Engineer: The target is a TonB C-terminal domain-containing protein from a Chitinophagaceae bacterium.

Target sequence: MKRQKLKRPPVQHRTRKVGELVEAVHQWPEFPGGGDVFMKYLDKVGKDVGEFLPKGVTKAYVQVEFIVDKDGVPVNFKILKGVKEGEELEDELIIRMEDMGTWKPALLHGKPVAKKMIQTITVEKP

Starting nanobody, numbered sequentially along its chain: QVQLVESGGGLVQPGRSLRLSCAASGYAVSVLSSAWYRQAPGKQRELVASITTLDRIRYADSVKGRFTISRDNGKNTVYLQMNSLKPEDTAVYYCNVRSKKYWGQGTQVTVSS

Structure prediction before any mutation:
């Protein structure tokens, strides 16, 4: 899997479900269909939520953090960098990205582990 | 496997209250967004309330000030407190976890004299 633009994720406190994290992995999580399909997914979701951009804004960048858990489920979405007056946009983006399907989880020593992901989403009106 | 079970619907008079519950299993309600939708006969299903993983809450305009969504992580349950019920609130109410397209079976709320 190609390395995406990653930033060092913050250490998470005591999430009791699949939210336990490792900083380093041998194999990164893989979106269904691979990285090129993921890039197309990101482009599509950014356009799909474009109608929720604040008035007068035609393009913005939203930085999203989420966890791919050990079962490959994307959970625990957070907005790291948002859009001024963009709470509706941010919420719509999270809700849609929760539905992006089941990933191949990250591996450490051959075992699936939870891994934090950071993505920048380009949001634009169609 | 994710399962959602709604309860708390019924027949009530206008002005009364009901509390709907959505008991979840197979995931923690804290890590995914939850929503309540409703559908009246012959109408499209509409969003009533949602709560995201950022704890931001949204309501349909028609229910603002009367309905409250909440979640109890200890009971793994999402609630919809419905006060000052009106005949226009009559519908089947569904709870939903958005990322997995999971829906409960629905619970009927009927507000009538």
């Amino acid at each position: 899997m190609k390395r995406q633009k990653l930033k060092r994720p913050p250490v998470q406190h005591r999430t009791r479900k699949v939210g336990e994290l490792v900083e380093a992995v041998h194999q990164w999580p893989e979106f269904p269909g691979g990285g090129d399909v993921f890039m197309k997914y990101l482009d599509k979701v950014g356009k799909d939520v474009g109608e929720f951009l604040p008035k007068g804004v035609t393009k913005a960048y939203v930085q999203v953090e989420f966890i791919v858990d050990k079962d490959g489920v994307p959970v625990n979405f957070k907005i790291l960098k948002g859009v001024k007056e963009g709470e509706e946009l941010e919420d719509e983006l999270i809700i849609r990205m929760e539905d992006m399907g089941t990933w191949k989880p990250a591996l450490l020593h051959g075992k699936p582990v939870a891994k934090k992901m950071i993505q920048t989403i380009t949001v634009e009106k169609p | 496997q994710v399962q959602l079970v709604e309860s708390g619907g019924g027949l009530v008079q206008p002005g009364r209250s009901l509390r709907l519950s959505c008991a979840a299993s197979g995931y923690a309600v804290s890590v995914l967004s939850s929503a309540w939708y409703r559908q009246a006969p012959g109408k499209q299903r509409e969003l009533v309330a949602s709560i995201t993983t950022l704890d931001r809450i949204r309501y349909a305009d028609s229910v603002k000030g009367r309905f409250t969504i909440s979640r109890d992580n200890g009971k793994n349950t999402v609630y919809l407190q419905m006060n000052s019920l009106k005949p226009e609130d009559t519908a089947v109410y569904y709870c939903n976890v958005r990322s997995k397209k999971y829906w409960g079976q629905g619970t009927q709320v009927t507000v009538s004299s």

Analyst: All structures and binding outcomes here are computed predictions, not measurements.

Engineer: What is the net effect of arginine in place of the binder's Lys101?

Analyst: A predicted gain in binding. In CDR3, lysine only grazes target Asp99, whereas arginine rests against it, forms a salt bridge and hydrogen-bonds to its backbone. Binder Ser99 also gains contact there. This becomes the running best.

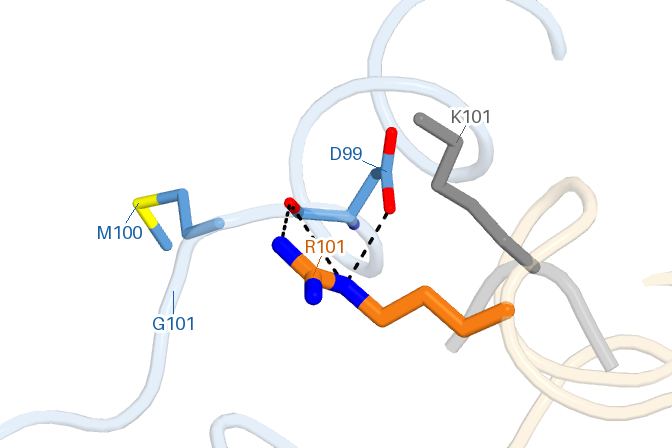
Binder Lys101 (old, gray) and arginine (new, orange), with target Asp99, Met100 and Gly101 (blue). Dashes in these pictures mark polar contacts in a single prediction; the text counts only contacts that most of the models share.

Engineer: Is binding preserved with lysine in place of Thr52 and asparagine in place of Arg58?

Analyst: No, predicted binding falls sharply, with no reliable pose. In CDR2, Thr52 lies against target Asp91 and Ile95, while Arg58 pairs with target Glu88 and Glu92. Neutral asparagine cannot keep those salt bridges, but either change could be responsible.

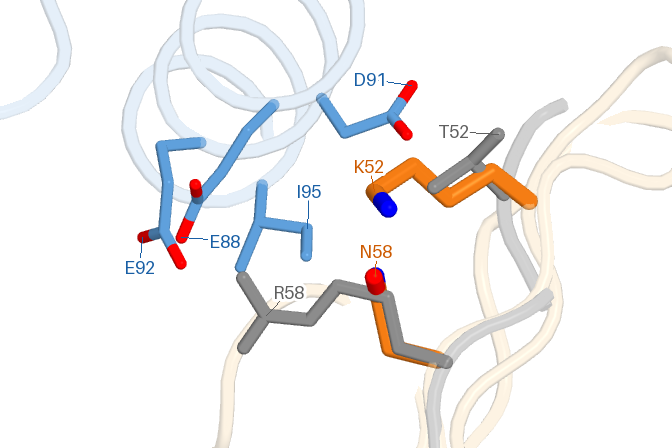
Lysine at 52 and asparagine at 58, overlaid on the earlier pose by target Glu88, Asp91, Glu92 and Ile95.

Engineer: Up, down, or flat: binding with phenylalanine in place of Leu32?

Analyst: Far down in the prediction. This CDR1 leucine touches target Val75 and Glu98. The ring may fit poorly in this particular design, but no dependable pose shows why.

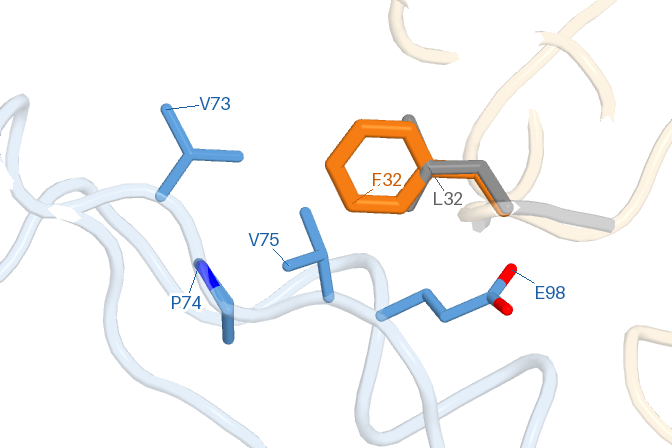
Phenylalanine at 32, overlaid on the earlier pose by target Val73, Val75 and Glu98.

Engineer: Does it bind better with glycine in place of Ser30 and alanine in place of Arg58?

Analyst: No, it is predicted to bind far worse and has no clear placement. Ser30 in CDR1 makes no lasting contact, so I suspect Arg58's lost salt bridges to target Glu88 and Glu92, though glycine might also loosen CDR1.

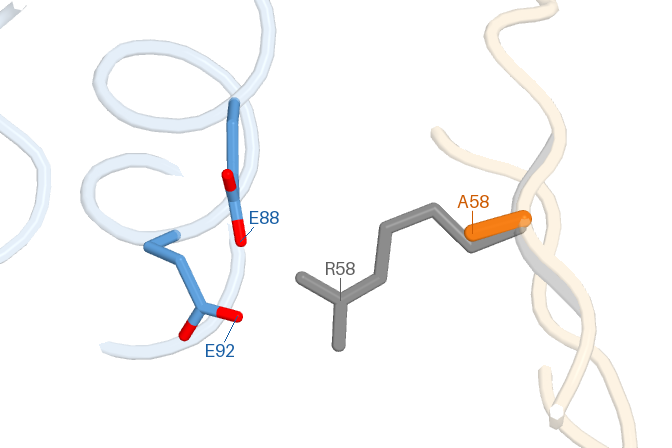
Alanine at 58, overlaid on the earlier pose by target Glu88 and Glu92.

Engineer: What's the likely effect of glycine in place of Ser99?

Analyst: A predicted gain, and it carries forward. Serine in CDR3 sits against target Asp99, while glycine only brushes that residue, Ile95 and Glu98. The contacts don't explain the gain; perhaps glycine lets the backbone bend more comfortably.

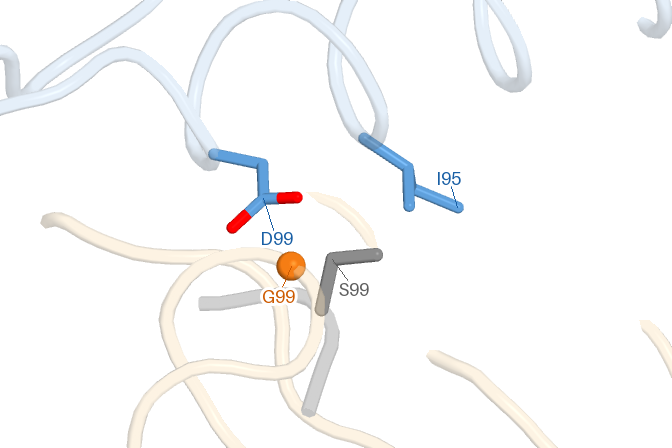
Glycine in place of Ser99, with target Ile95 and Asp99.

Engineer: What is the net effect of leucine in place of Thr52, valine in place of Thr53 and threonine in place of Leu54?

Analyst: A net gain in modelled binding. Leu52 keeps the contacts with the target helix at Asp91 and Ile95. Val53 trades a hydrogen bond to target Phe77's backbone for packing against Asn76 and Phe77. Thr54 eases away from target Ile94, and binder Arg56 loses its salt bridge to target Glu90. Better nonpolar packing may outweigh those losses. All three CDR2 changes carry forward together.

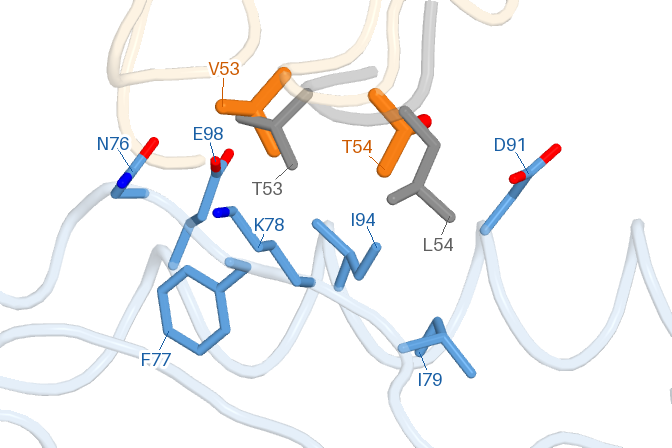
Valine at 53 and threonine at 54, with target Asn76, Phe77, Asp91 and Ile94.

Engineer: Is binding preserved with leucine in place of Val53?

Analyst: No, computed binding is greatly reduced, and the pose becomes uncertain. Valine nestles against target Asn76 and Phe77. Like the original threonine, it is short and branches near the backbone, a shape that may fit better than leucine's.

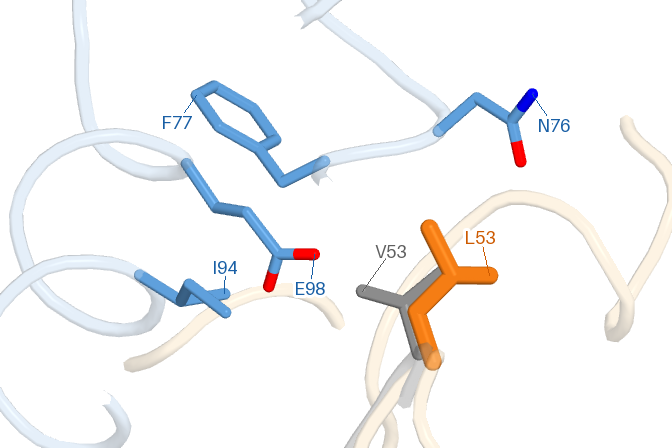
Leucine at 53, overlaid on the earlier pose by target Asn76 and Phe77.

Engineer: Up, down, or flat with phenylalanine in place of Leu52 and methionine in place of Arg98?

Analyst: Predicted binding is steeply down, without a trustworthy pose. Arg98 in CDR3 touches target Val73 and hydrogen-bonds to the backbone of Glu98 and Met100, bonds that methionine's side chain cannot donate. Phenylalanine might also crowd target Asp91 and Ile95.

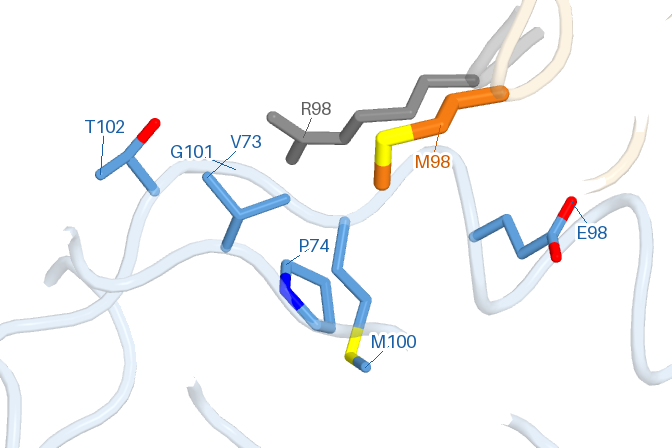
Methionine at 98, overlaid on the earlier pose by target Val73, Glu98 and Met100.

Engineer: Does it bind better with isoleucine in place of Leu32 and valine in place of Thr54?

Analyst: No, the prediction is far worse, with no settled pose. Isoleucine shifts the branch point beside target Val75 and Glu98. Valine removes a hydroxyl from a residue skimming target Phe77, Asp91 and Ile94. The trial cannot separate the two.

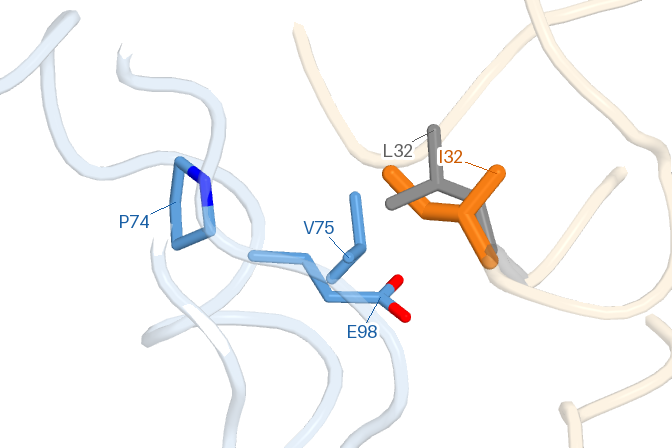
Isoleucine at 32, overlaid on the earlier pose by target Pro74, Val75 and Glu98.

Engineer: What's the likely effect of isoleucine in place of Val31 and lysine in place of Arg56?

Analyst: A large predicted loss, leaving the placement unclear. Val31 in CDR1 lies on target Val75 and bonds backbone to backbone with Asn76. Arg56 in CDR2 touches target Glu87 and forms a salt bridge with Asp91. Isoleucine's added bulk could hurt, as could losing arginine's broad hydrogen-bonding tip.

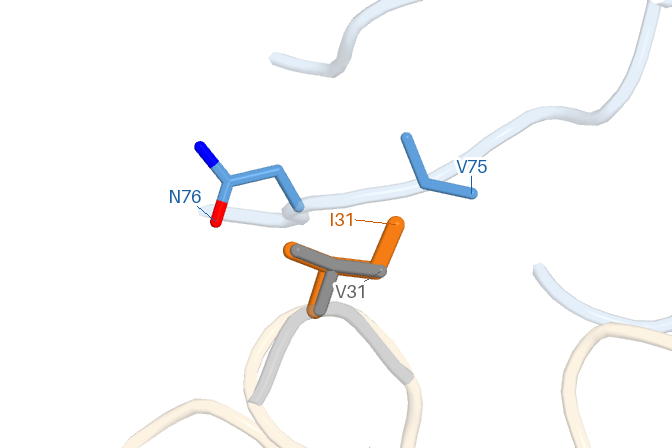
Isoleucine at 31, overlaid on the earlier pose by target Val75 and Asn76.

Engineer: What is the net effect of threonine in place of Leu52?

Analyst: A large net loss in predicted binding. Threonine still touches target Asp91 but loses Ile95. This isolated reversal suggests that leucine's nonpolar reach matters, at least alongside binder Val53 and Thr54, since threonine does reach Ile95 with its original neighbors.

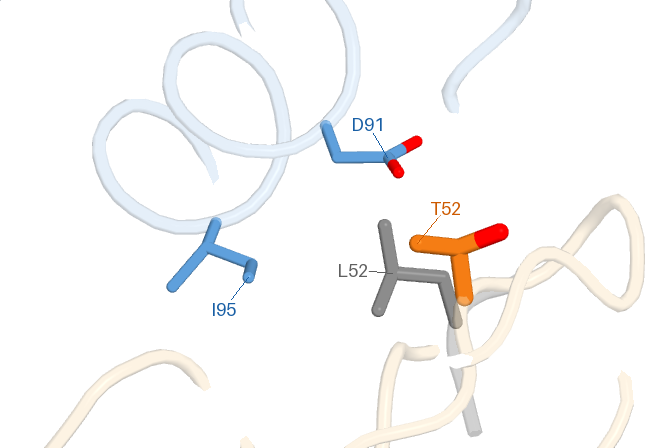
Threonine in place of Leu52, with target Asp91 and Ile95.

Engineer: Is binding preserved with alanine in place of Leu52 and glutamine in place of Arg98?

Analyst: No, modelled binding drops heavily, and no convincing pose emerges. Alanine is probably too short to reach target Ile95, and glutamine may miss arginine's bonds to the backbone of target Glu98 and Met100. Either could account for it.

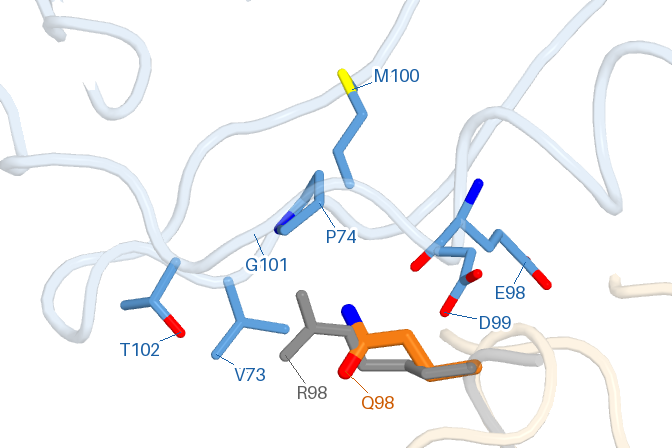
Glutamine at 98, overlaid on the earlier pose by target Val73, Glu98 and Met100.

Engineer: Up, down, or flat with phenylalanine in place of Leu32 and glycine in place of Asp55?

Analyst: Up, by prediction, and both join the running best. Phe32 keeps target Val75 and exchanges Glu98 for Val73. Binder Tyr27 gains a hydrogen bond to target Asp69 and contact with Val73, while binder Val31 settles against target Asn76. Binder Arg58 loses its salt bridge to target Glu92, and binder Arg98 leaves target Val73.

Position 55 has no steady contact either way, but glycine may relax CDR2 or relieve repulsion from the acidic target. Phenylalanine alone fares badly in the earlier design, so its effect seems to depend on Gly55, the intervening changes, or both.

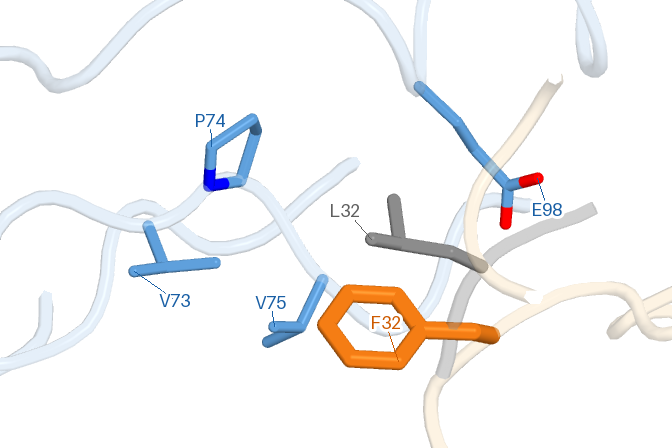
Phenylalanine in place of Leu32, with target Val73, Pro74, Val75 and Glu98.

Engineer: Does it bind better with valine in place of Phe32 and tyrosine in place of Val53?

Analyst: No, it is expected to bind worse. Val32 touches target Glu98 instead of Val73 and Val75, and Tyr53 keeps target Asn76 but loses Phe77. Binder Thr54 gains target Lys78, but Tyr27's hydrogen bond goes, as does packing by Val31 on target Asn76 and Arg56 on target Asp91. Reduced nonpolar contact is a plausible cause.

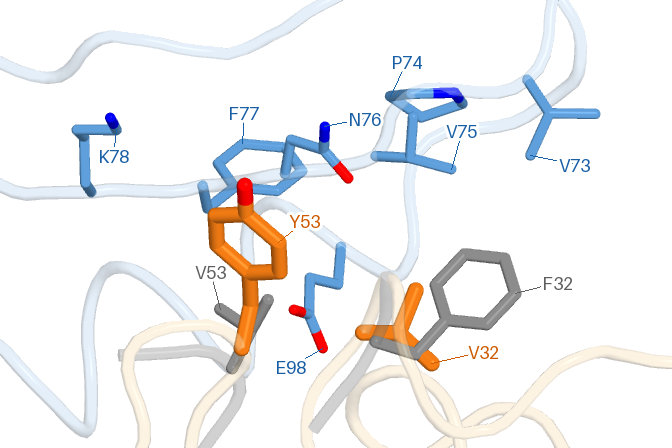
Valine at 32 and tyrosine at 53, with target Val73, Val75, Asn76, Phe77 and Glu98.

Engineer: What's the likely effect of serine in place of Gly26, lysine in place of Arg56 and leucine in place of Arg98?

Analyst: A large predicted loss, with no credible pose. Gly26 in CDR1 has no regular partner. Arg56 now forms salt bridges with target Glu87, Glu90 and Asp91, which lysine may struggle to span. Leucine's side chain cannot replace Arg98's bonds to the backbone of target Glu98 and Met100. No single change can be blamed.

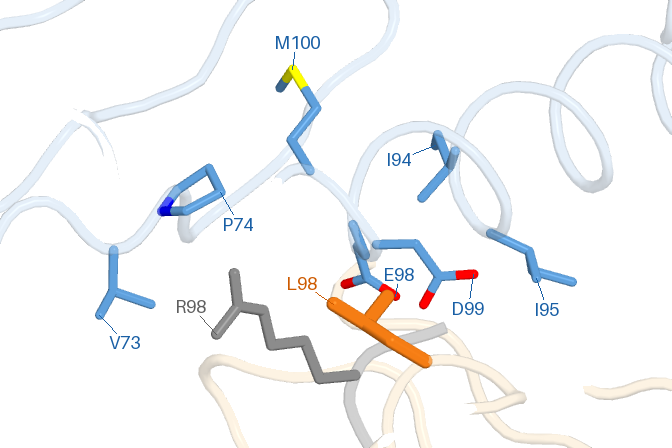
Leucine at 98, overlaid on the earlier pose by target Pro74, Glu98 and Met100.

Engineer: What is the net effect of glutamate in place of Gly99?

Analyst: A large loss in computed binding, with the pose unresolved. Glycine's backbone now hydrogen-bonds to target Glu98. Glutamate brings bulk and negative charge near target Glu98 and Asp99, so crowding and repulsion are both plausible.

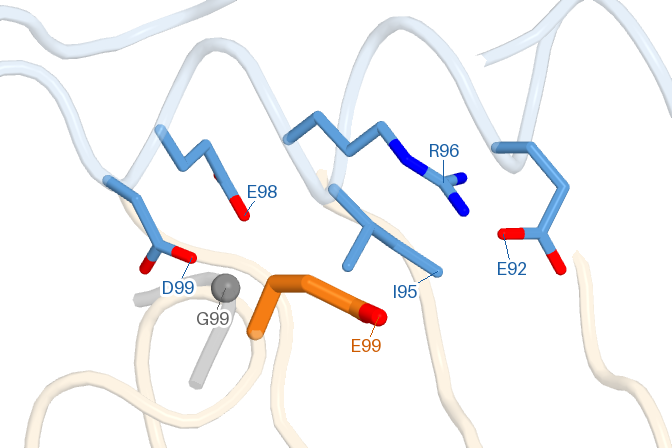
Glutamate at 99, overlaid on the earlier pose by target Ile95, Glu98 and Asp99.

Engineer: Which design is best overall?

Analyst: The one carrying Phe32, Leu52, Val53, Thr54, Gly55, Gly99 and Arg101. It has a confidently modelled interface and is predicted to bind far better than the start.

Its sequence: QVQLVESGGGLVQPGRSLRLSCAASGYAVSVFSSAWYRQAPGKQRELVASILVTGRIRYADSVKGRFTISRDNGKNTVYLQMNSLKPEDTAVYYCNVRGKRYWGQGTQVTVSS

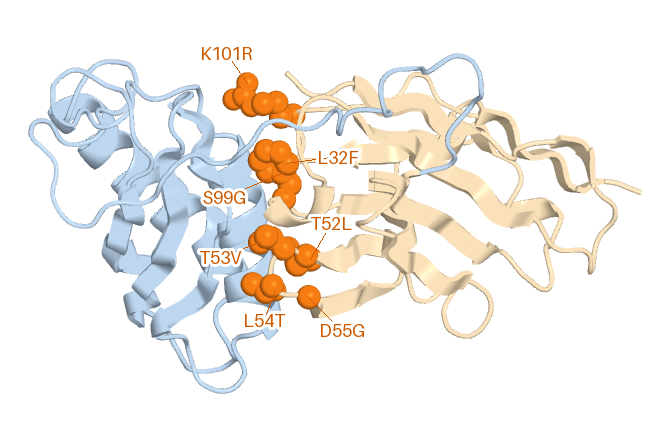
The final complex, with the target pale blue, the binder pale orange and changed side chains as orange spheres.

Engineer: What does this target want from a binder?

Analyst: The predictions favor arginines along its acidic surface. Binder Arg56 and Arg58 engage the target helix from Glu87 to Asp91, while binder Arg98 and Arg101 hydrogen-bond to the target backbone from Glu98 to Met100.

They also favor closely fitted nonpolar side chains: Leu52 against target Ile94 and Ile95, compact Val53 against target Asn76 and Phe77, and Val31 and Phe32 around target Val75, with the ring favored only in the later design. Binder Tyr27 and Ser33 add hydrogen bonds to target Asp69 and Glu98, respectively, and glycine suits binder position 99.

They disfavor glutamate at 99, leucine at 53 and a return to threonine at 52. Every variant replacing Arg56, Arg58 or Arg98 is also predicted to fare far worse, though always alongside other changes.